Minibinder design against GemA

The target is the GemA protein from Nostocaceae, possibly a single domain of it.

Target sequence: MNTEEVAEKRRNLLARIHILKKDKEIDDATYRFLLQEYFQVDSAKDLSETDLEKFASALMTFRRVKSKVISGQNRLILILWGKLYEQGKTGSGSRQSLNRWIKRQTGVERMEWLDSSQKAKLIEALKAWVRRWKPDSN

Starting binder sequence: EEEEDDFDDFDDEDFDDFDAFDNDFLAFLISVNPSDVSFILNLFDREERSALINIMARRMASHGASSRQRRIFRLFARAFFEER

A model of the two together, with the target as the first chain:
Amino acid sequence: MNTEEVAEKRRNLLARIHILKKDKEIDDATYRFLLQEYFQVDSAKDLSETDLEKFASALMTFRRVKSKVISGQNRLILILWGKLYEQGKTGSGSRQSLNRWIKRQTGVERMEWLDSSQKAKLIEALKAWVRRWKPDSN
Amino acid sequence: EEEEDDFDDFDDEDFDDFDAFDNDFLAFLISVNPSDVSFILNLFDREERSALINIMARRMASHGASSRQRRIFRLFARAFFEER
Repeated sequence: MNTEEVAEKRRNLLARIHILKKDKEIDDATYRFLLQEYFQVDSAKDLSETDLEKFASALMTFRRVKSKVISGQNRLILILWGKLYEQGKTGSGSRQSLNRWIKRQTGVERMEWLDSSQKAKLIEALKAWVRRWKPDSN
Repeated sequence: EEEEDDFDDFDDEDFDDFDAFDNDFLAFLISVNPSDVSFILNLFDREERSALINIMARRMASHGASSRQRRIFRLFARAFFEER
């Protein structure tokens, strides 16, 4: 509302963002990339109040990366499984249904327990399945 | 009860091949239509979306990114940052 209240709110948001950056262990290069690519600014000080709130809220959800959950092969399997469900080719896009399918294909109960060679084979099978029977317009 | 976080296992050994992961993942993402971005994001829960954006940003910040990759990043990031 008044100038002092706006300035104090901005100061509190900026302080919160810096605390979150440290707490989430976000390196300077990544932090700057987020500001430059999404917000088009070089510093958080140049963000509007609305964008400061968006940035702080997003940083609250940044977890220290659990690489095993989001490894490239694991992500690709998840994306392809969801795409098959979107195409109507599977009855469910859930992680549970994916794990059942994986168990049928490999004998392994969880995606996280597959080795890289097994994941590569599943990825190729899923890619082929996504593309094979739907040559139409999407 | 089978209650788990979909990212679970907290298993540190795995397929975190930083270079291979980024290339395969980014190559797939740039092959999608921009209209599919929201659909792809809906396959992940909020924490997984956050981790996805973090990994994309870290890879692009450290290894560079083409204009197309940056555009795809911004589409994913907009869907994430602008919606809760």

All structures and binding outcomes here are computed predictions, and none comes from an assay.

The first candidate is F7A/E48R/R70E/R74F. Binder F7 has no lasting contact, E48 forms a salt bridge with target R95, and R70 and R74 both pair with target E37. Note on these mutations: predicted binding falls far below that of the starting design, which remains the running best. The variant has no reliable placement on the target. Reversing charges opposite R95 and E37 plausibly turns attraction into repulsion, but the mutations cannot be judged separately.

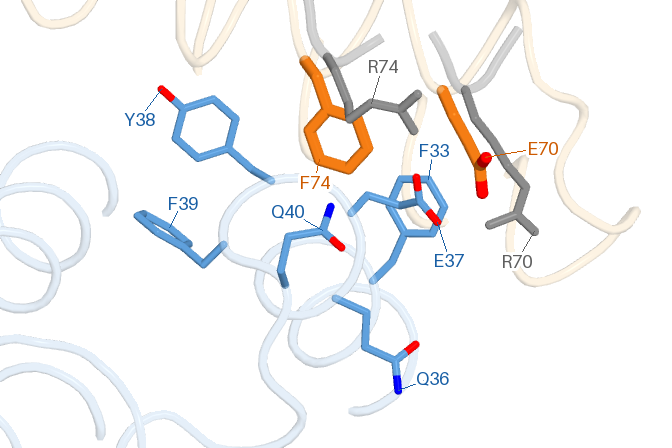
R74F and R70E near target E37 and Y38, overlaid on the earlier design's pose, with old side chains gray, new ones orange and target residues blue. These views use one predicted model apiece and draw its polar contacts as dashes; the text goes by what most predictions agree on, which may be fewer bonds.

Candidate L43M/I55D changes binder L43, which rests against target I79, and I55, which grazes target R75. In this variant, predicted recognition of the target is greatly improved, and it becomes the running best. The binder shifts: M43 lies against target L78, W81, G93, S94, R95 and L98, with a backbone hydrogen bond to R95, while D55 forms a salt bridge with R75. Binder D24 also gains a bridge to target K127. Flexible methionine probably suits the largely nonpolar recess and aspartate the positive charge, though their shares of the gain are unknown.

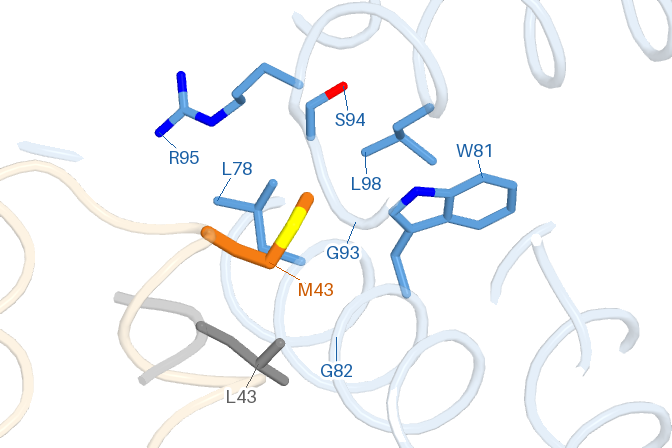
L43M among target L78, W81, R95 and L98.

In E48K/A57I, the residues replaced are binder E48, which touches target I70 and pairs with R95, and A57, which sits against target F33 and L34. The read on this pair: probably a large loss in predicted affinity. No dependable pose emerges. Lysine may be repelled by R95, and branched isoleucine may be too bulky for the space alanine fills.

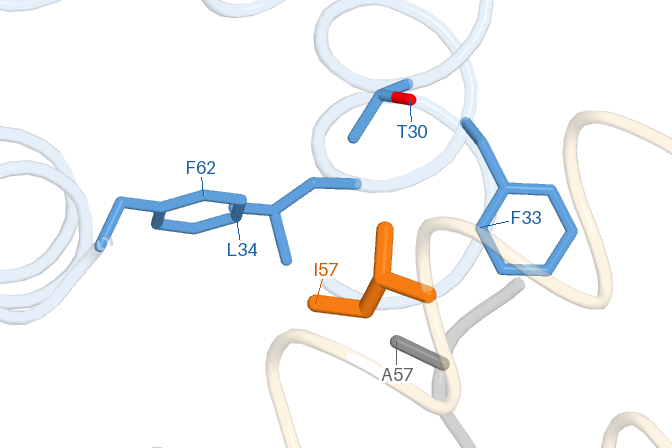
A57I beside target F33 and L34.

Candidate F44Y/A57M alters the same alanine along with binder F44, a loop residue lying against target I70, R75, L78 and I79. Note on F44Y/A57M: predicted binding drops steeply. The complex is again too uncertain to read contacts from. Crowding at position 57 would account for both results, although burying a tyrosine hydroxyl among mostly nonpolar neighbors could also be costly.

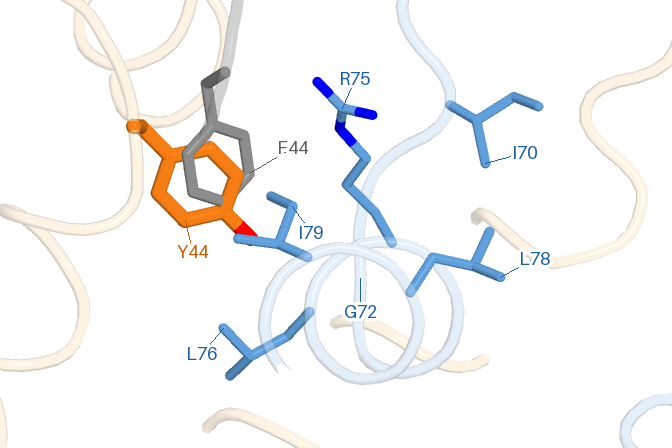
F44Y with target I70, R75, L78 and I79.

Next is F28I/N33D/A51L/R70E. Binder F28 covers target L76, I79 and L80, N33 brushes K83, A51 brushes V69 and R75, and R70 pairs with E37. In this variant, predicted recognition is about equal to that of the running best, which is kept. In a shifted pose, I28 touches target I79, L80 and K83, D33 makes a backbone hydrogen bond to E86, and L51 meets V65, V69 and I70. E70 loses contact. The R70 bridge therefore seems dispensable, at least alongside these possibly compensating mutations.

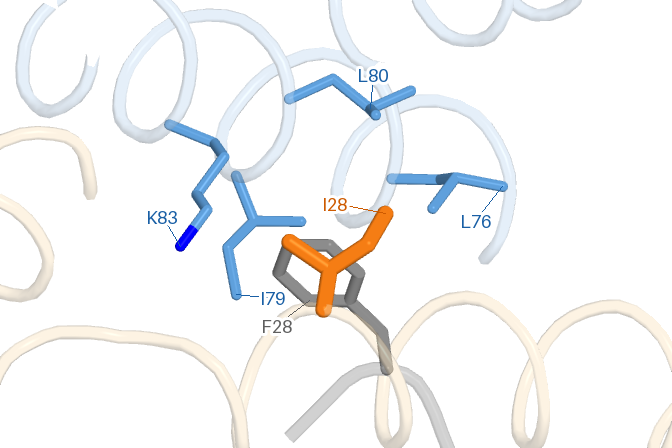
F28I against target L76, I79, L80 and K83.

Candidate R70Q/A77P removes the charge that pairs with target E37 and replaces binder A77, which touches target Y38. The read on R70Q/A77P: probably much weaker predicted affinity. The binder has no clear position. Since R70 has already been replaced without net cost, the likelier cause is proline, which lacks the backbone NH needed within helix 5.

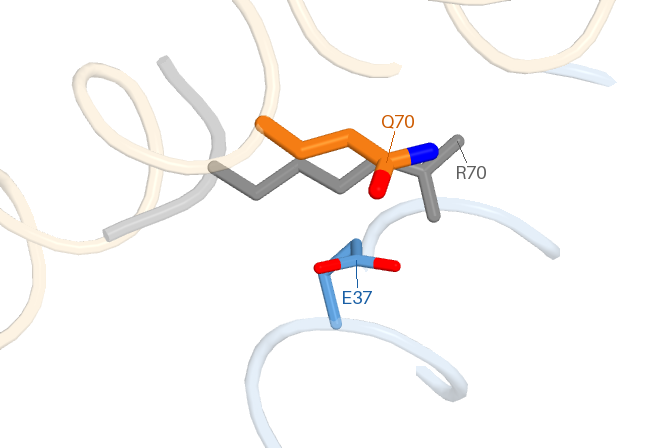
R70Q near target E37, overlaid on the earlier design's pose.

In F21D/E48M/A51P/F81L, binder F21 starts against target G72, R75 and L76, and E48 is paired with R95. A51 lightly touches target V69 and R75, and F81 meets Y38 and A58. Note on this set: predicted binding goes down sharply. No trustworthy pose remains. Losing aromatic packing, losing the R95 bridge and putting proline into helix 4 are all plausible causes.

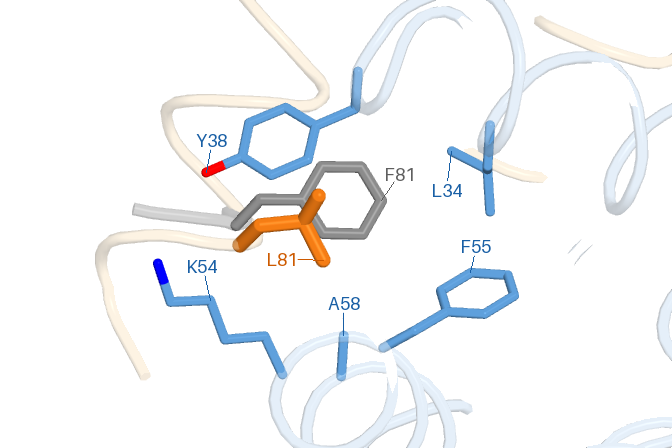
F81L near target L34, Y38, F55 and A58.

Candidate F15E/R78L changes binder F15, which has no stable contact, and R78, which leans on target Y38. In this variant, predicted recognition is poorer than in the running best. E15 stays off the interface, and L78 makes a backbone hydrogen bond to Y38. Binder E82 loses its hydrogen bond to Y38 and its packing on target K54. The long arginine may help organize this patch, though an indirect effect of F15E is possible.

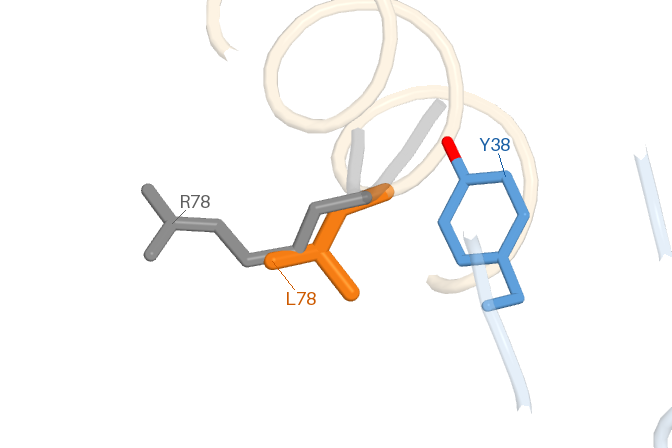
R78L beside target Y38.

Candidate N54Q lengthens a helix 4 side chain that touches target F62. The read on N54Q: probably a gain in predicted affinity, and it joins the running best. Q54 keeps F62, adds contact with target R63 and hydrogen-bonds to the R63 backbone. The extra methylene apparently brings the amide within reach, and as the only mutation it can take the credit.

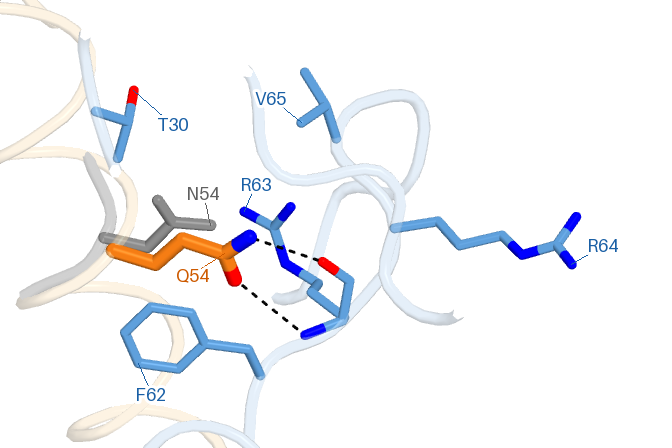
N54Q with target F62 and R63.

Next comes F18D/S35Q/F39D/F81I. Binder F18 has no lasting contact, S35 hydrogen-bonds to target E86, F39 lies on Y85 and E86, and F81 nestles among target Y38, F39, F55 and A58. Note on this group: predicted binding goes down. The pose shifts, D18 only grazes target K68, Q35 and D39 lose contact, and I81 touches just Y38 and K54. Lost aromatic packing is a likely cause, and aspartate near E86 may add repulsion.

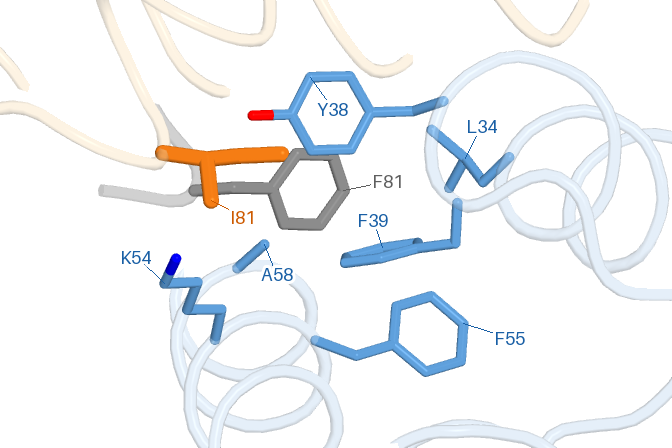
F81I among target Y38, F39, K54, F55 and A58.

In D24E/D36Q/D55L/A61E, binder D24 starts paired with target K127, and D36 pairs with K83 while sitting near the like-charged E86. D55 bridges target R63 and R75, and A61 touches A29 and F33. Predicted recognition by this variant roughly matches the running best, so it is not adopted. E24 keeps its bridge, Q36 rests on E86, L55 barely reaches R75, and E61 trades F33 for a salt bridge with target R32. That bridge and new packing of binder F25 on target R75 and L76 may offset the lost charge pairs.

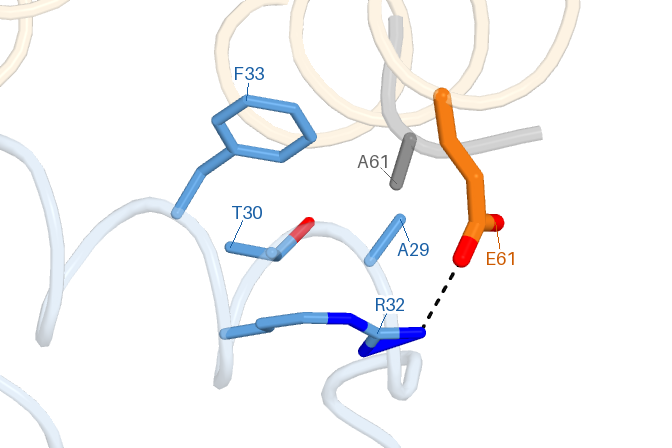
A61E near target A29, R32 and F33.

Candidate D36N/D55E revisits binder D36, paired with target K83, and D55, paired with R63 and R75. The read on D36N/D55E: probably a loss in predicted affinity. N36 hydrogen-bonds to target E86 instead, and E55 only skims V69. Glutamate keeps the charge but not the bridges, suggesting that length matters here. Unlike the previous candidate, this one has no new salt bridge to compensate.

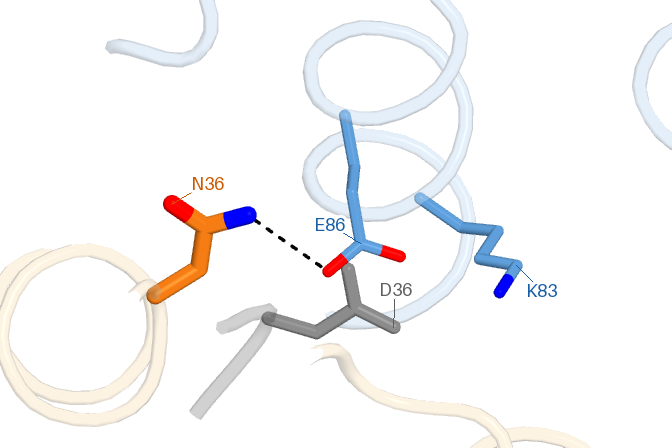
D36N with target K83 and E86.

Candidate A51E replaces a binder alanine that touches target V69. Note on A51E: predicted binding stays put, and the running best is unchanged. E51 meets target K68 and V69 and hydrogen-bonds to the backbone of V69 and I70. The cost of pulling a carboxylate away from water may cancel what these contacts provide.

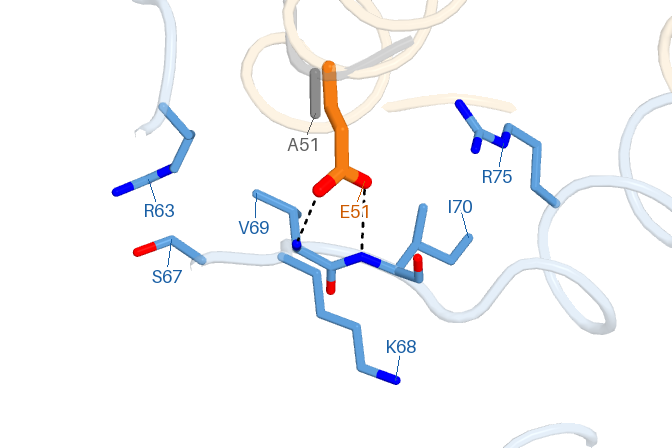
A51E along target K68, V69 and I70.

In D14E/I40F/R46H/F80I, binder D14 and R46 start with only faint contacts, to target K68 and T61 respectively. I40 touches target I79, and F80 touches A58. In this variant, predicted recognition is improved over the running best, and all four mutations are carried forward. F40 spreads across target I79, G82, K83 and E86, while I80 meets A58 and F62. E14 has no stable contact, and H46 remains marginal. Better nonpolar packing at 40 and 80 is the likely source, with target G82 leaving room for a ring, but neither mutation is isolated.

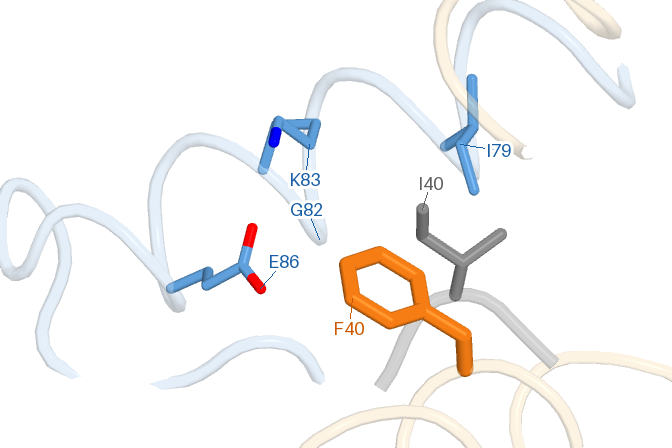
I40F across target I79, G82, K83 and E86.

Next is D22E/F39H/F73W/R84Y. Binder D22 pairs with target R75, F39 covers G82, Y85 and G93, F73 rests on F33 and E37, and R84 has no steady partner. The read on this set: probably lower predicted affinity. E22 loses the bridge, H39 loses G82, and Y84 remains unengaged. W73 adds target L34 and Y38, but binder A57 loses L34, and binder R58 loses target T30 and V65. The larger ring may displace helix 4, compounding the other losses.

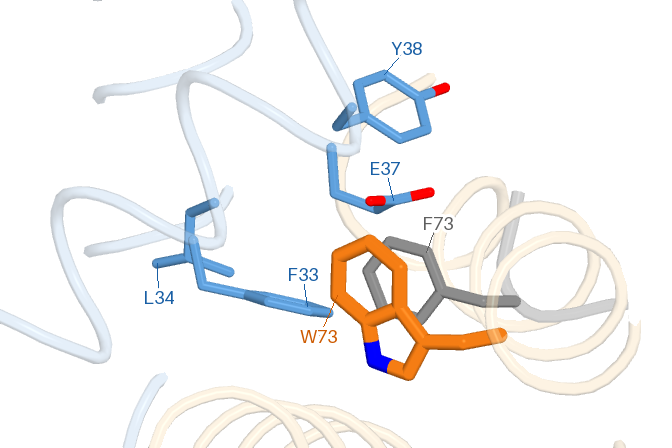
F73W against target F33, L34, E37 and Y38.

Candidate D55A/A57S/R78K/E82F changes binder D55, paired with target R63 and R75, and A57, against F33 and L34. It also changes R78, on target Y38, and E82, which bonds to Y38 and K54. Note on these mutations: predicted binding falls a long way. The binder adopts a different pose, with A55 out of contact, S57 on target T30, K78 still on Y38, and F82 against target Y38, F39 and A58. Lost salt bridges and a polar serine at a nonpolar spot may together undo the original arrangement.

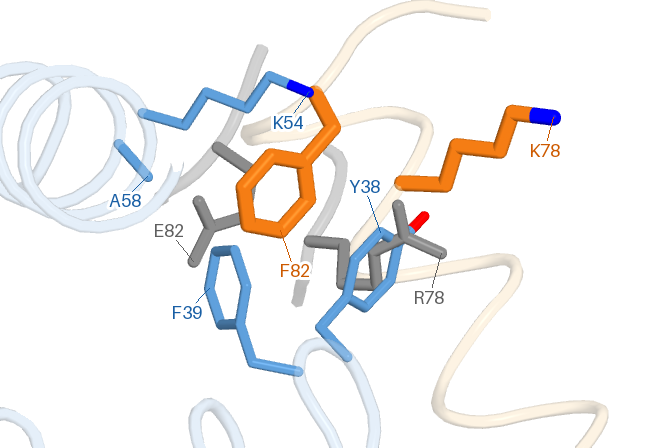
E82F and R78K near target Y38, F39, K54 and A58, with the old binder overlaid on the new pose.

In A51E/A61D, binder A51 starts in slight contact with target R63 and R75, and A61 sits on A29 and F33. Predicted recognition by this variant is far poorer than in the running best. E51 touches target V65 and V69 and bonds to the I70 backbone, and D61 leaves F33 while pairing with R32. The pose shifts, and binder S50 loses its hydrogen bonds to target T61. A51E was neutral in an earlier background, so suspicion falls on D61. Aspartate is shorter and less favorable in helices than the glutamate tolerated there before.

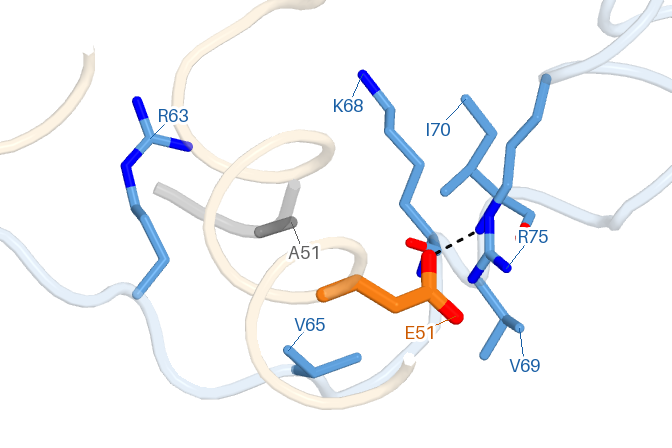
A51E near target V65, V69 and I70.

Candidate E47P/E82N replaces binder E47, which has no persistent contact, and E82, which hydrogen-bonds to target Y38 and pairs with K54. The read on E47P/E82N: probably no real difference in predicted affinity, so the running best stands. P47 grazes target V69, and N82 grazes S57. The E82 interactions appear expendable, and proline may be tolerated because it sits near the start of helix 4.

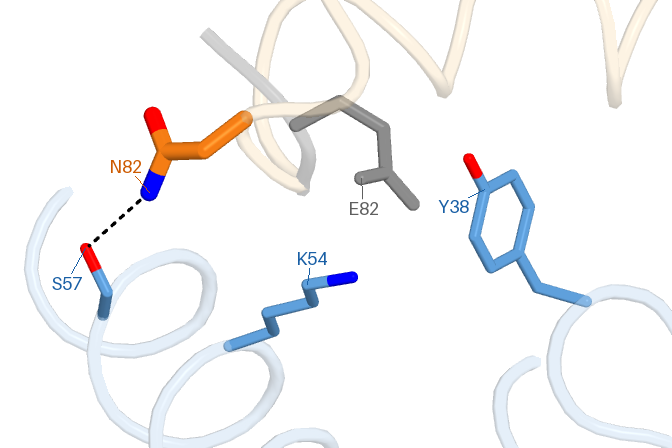
E82N near target Y38, K54 and S57.

The best design overall carries D14E/I40F/L43M/R46H/N54Q/I55D/F80I. It has a confidently modelled interface and is predicted to bind far better than the starting design.

Final binder sequence: EEEEDDFDDFDDEEFDDFDAFDNDFLAFLISVNPSDVSFFLNMFDHEERSALIQDMARRMASHGASSRQRRIFRLFARAIFEER

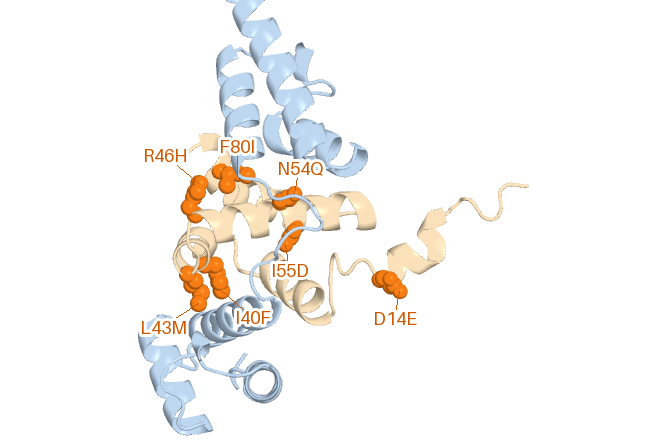
The final complex, with the target pale blue, the binder pale orange and side chains that differ from the start as orange spheres.

The predictions favor nonpolar coverage of two target regions. Along the helix bearing target L76, L78, I79 and G82, the binder uses phenylalanines at 21, 25, 28, 39, 40 and 44, plus methionine at 43. Against target F33, L34, Y38, A58 and F62, it uses F73, I80 and F81, with small alanines at 57, 61 and 77. Every replacement of A57 appears in a much poorer candidate, though never alone.

Among polar residues, the clearest predicted preference is glutamine at binder 54, reaching the target R63 backbone. Acidic residues suit the target's basic side chains: binder D55 faces R63 and R75, D22 faces R75, D24 faces K127, and E48 faces R95. Binder R74 and R78 are worth keeping against target E37 and Y38, while R70, E82 and position 51 look more tolerant. The predictions argue against removing the charge at 48, shrinking the rings at 39 and 81, and placing aspartate at 61 or proline inside helices 4 and 5, although these cautions all come from combined mutations.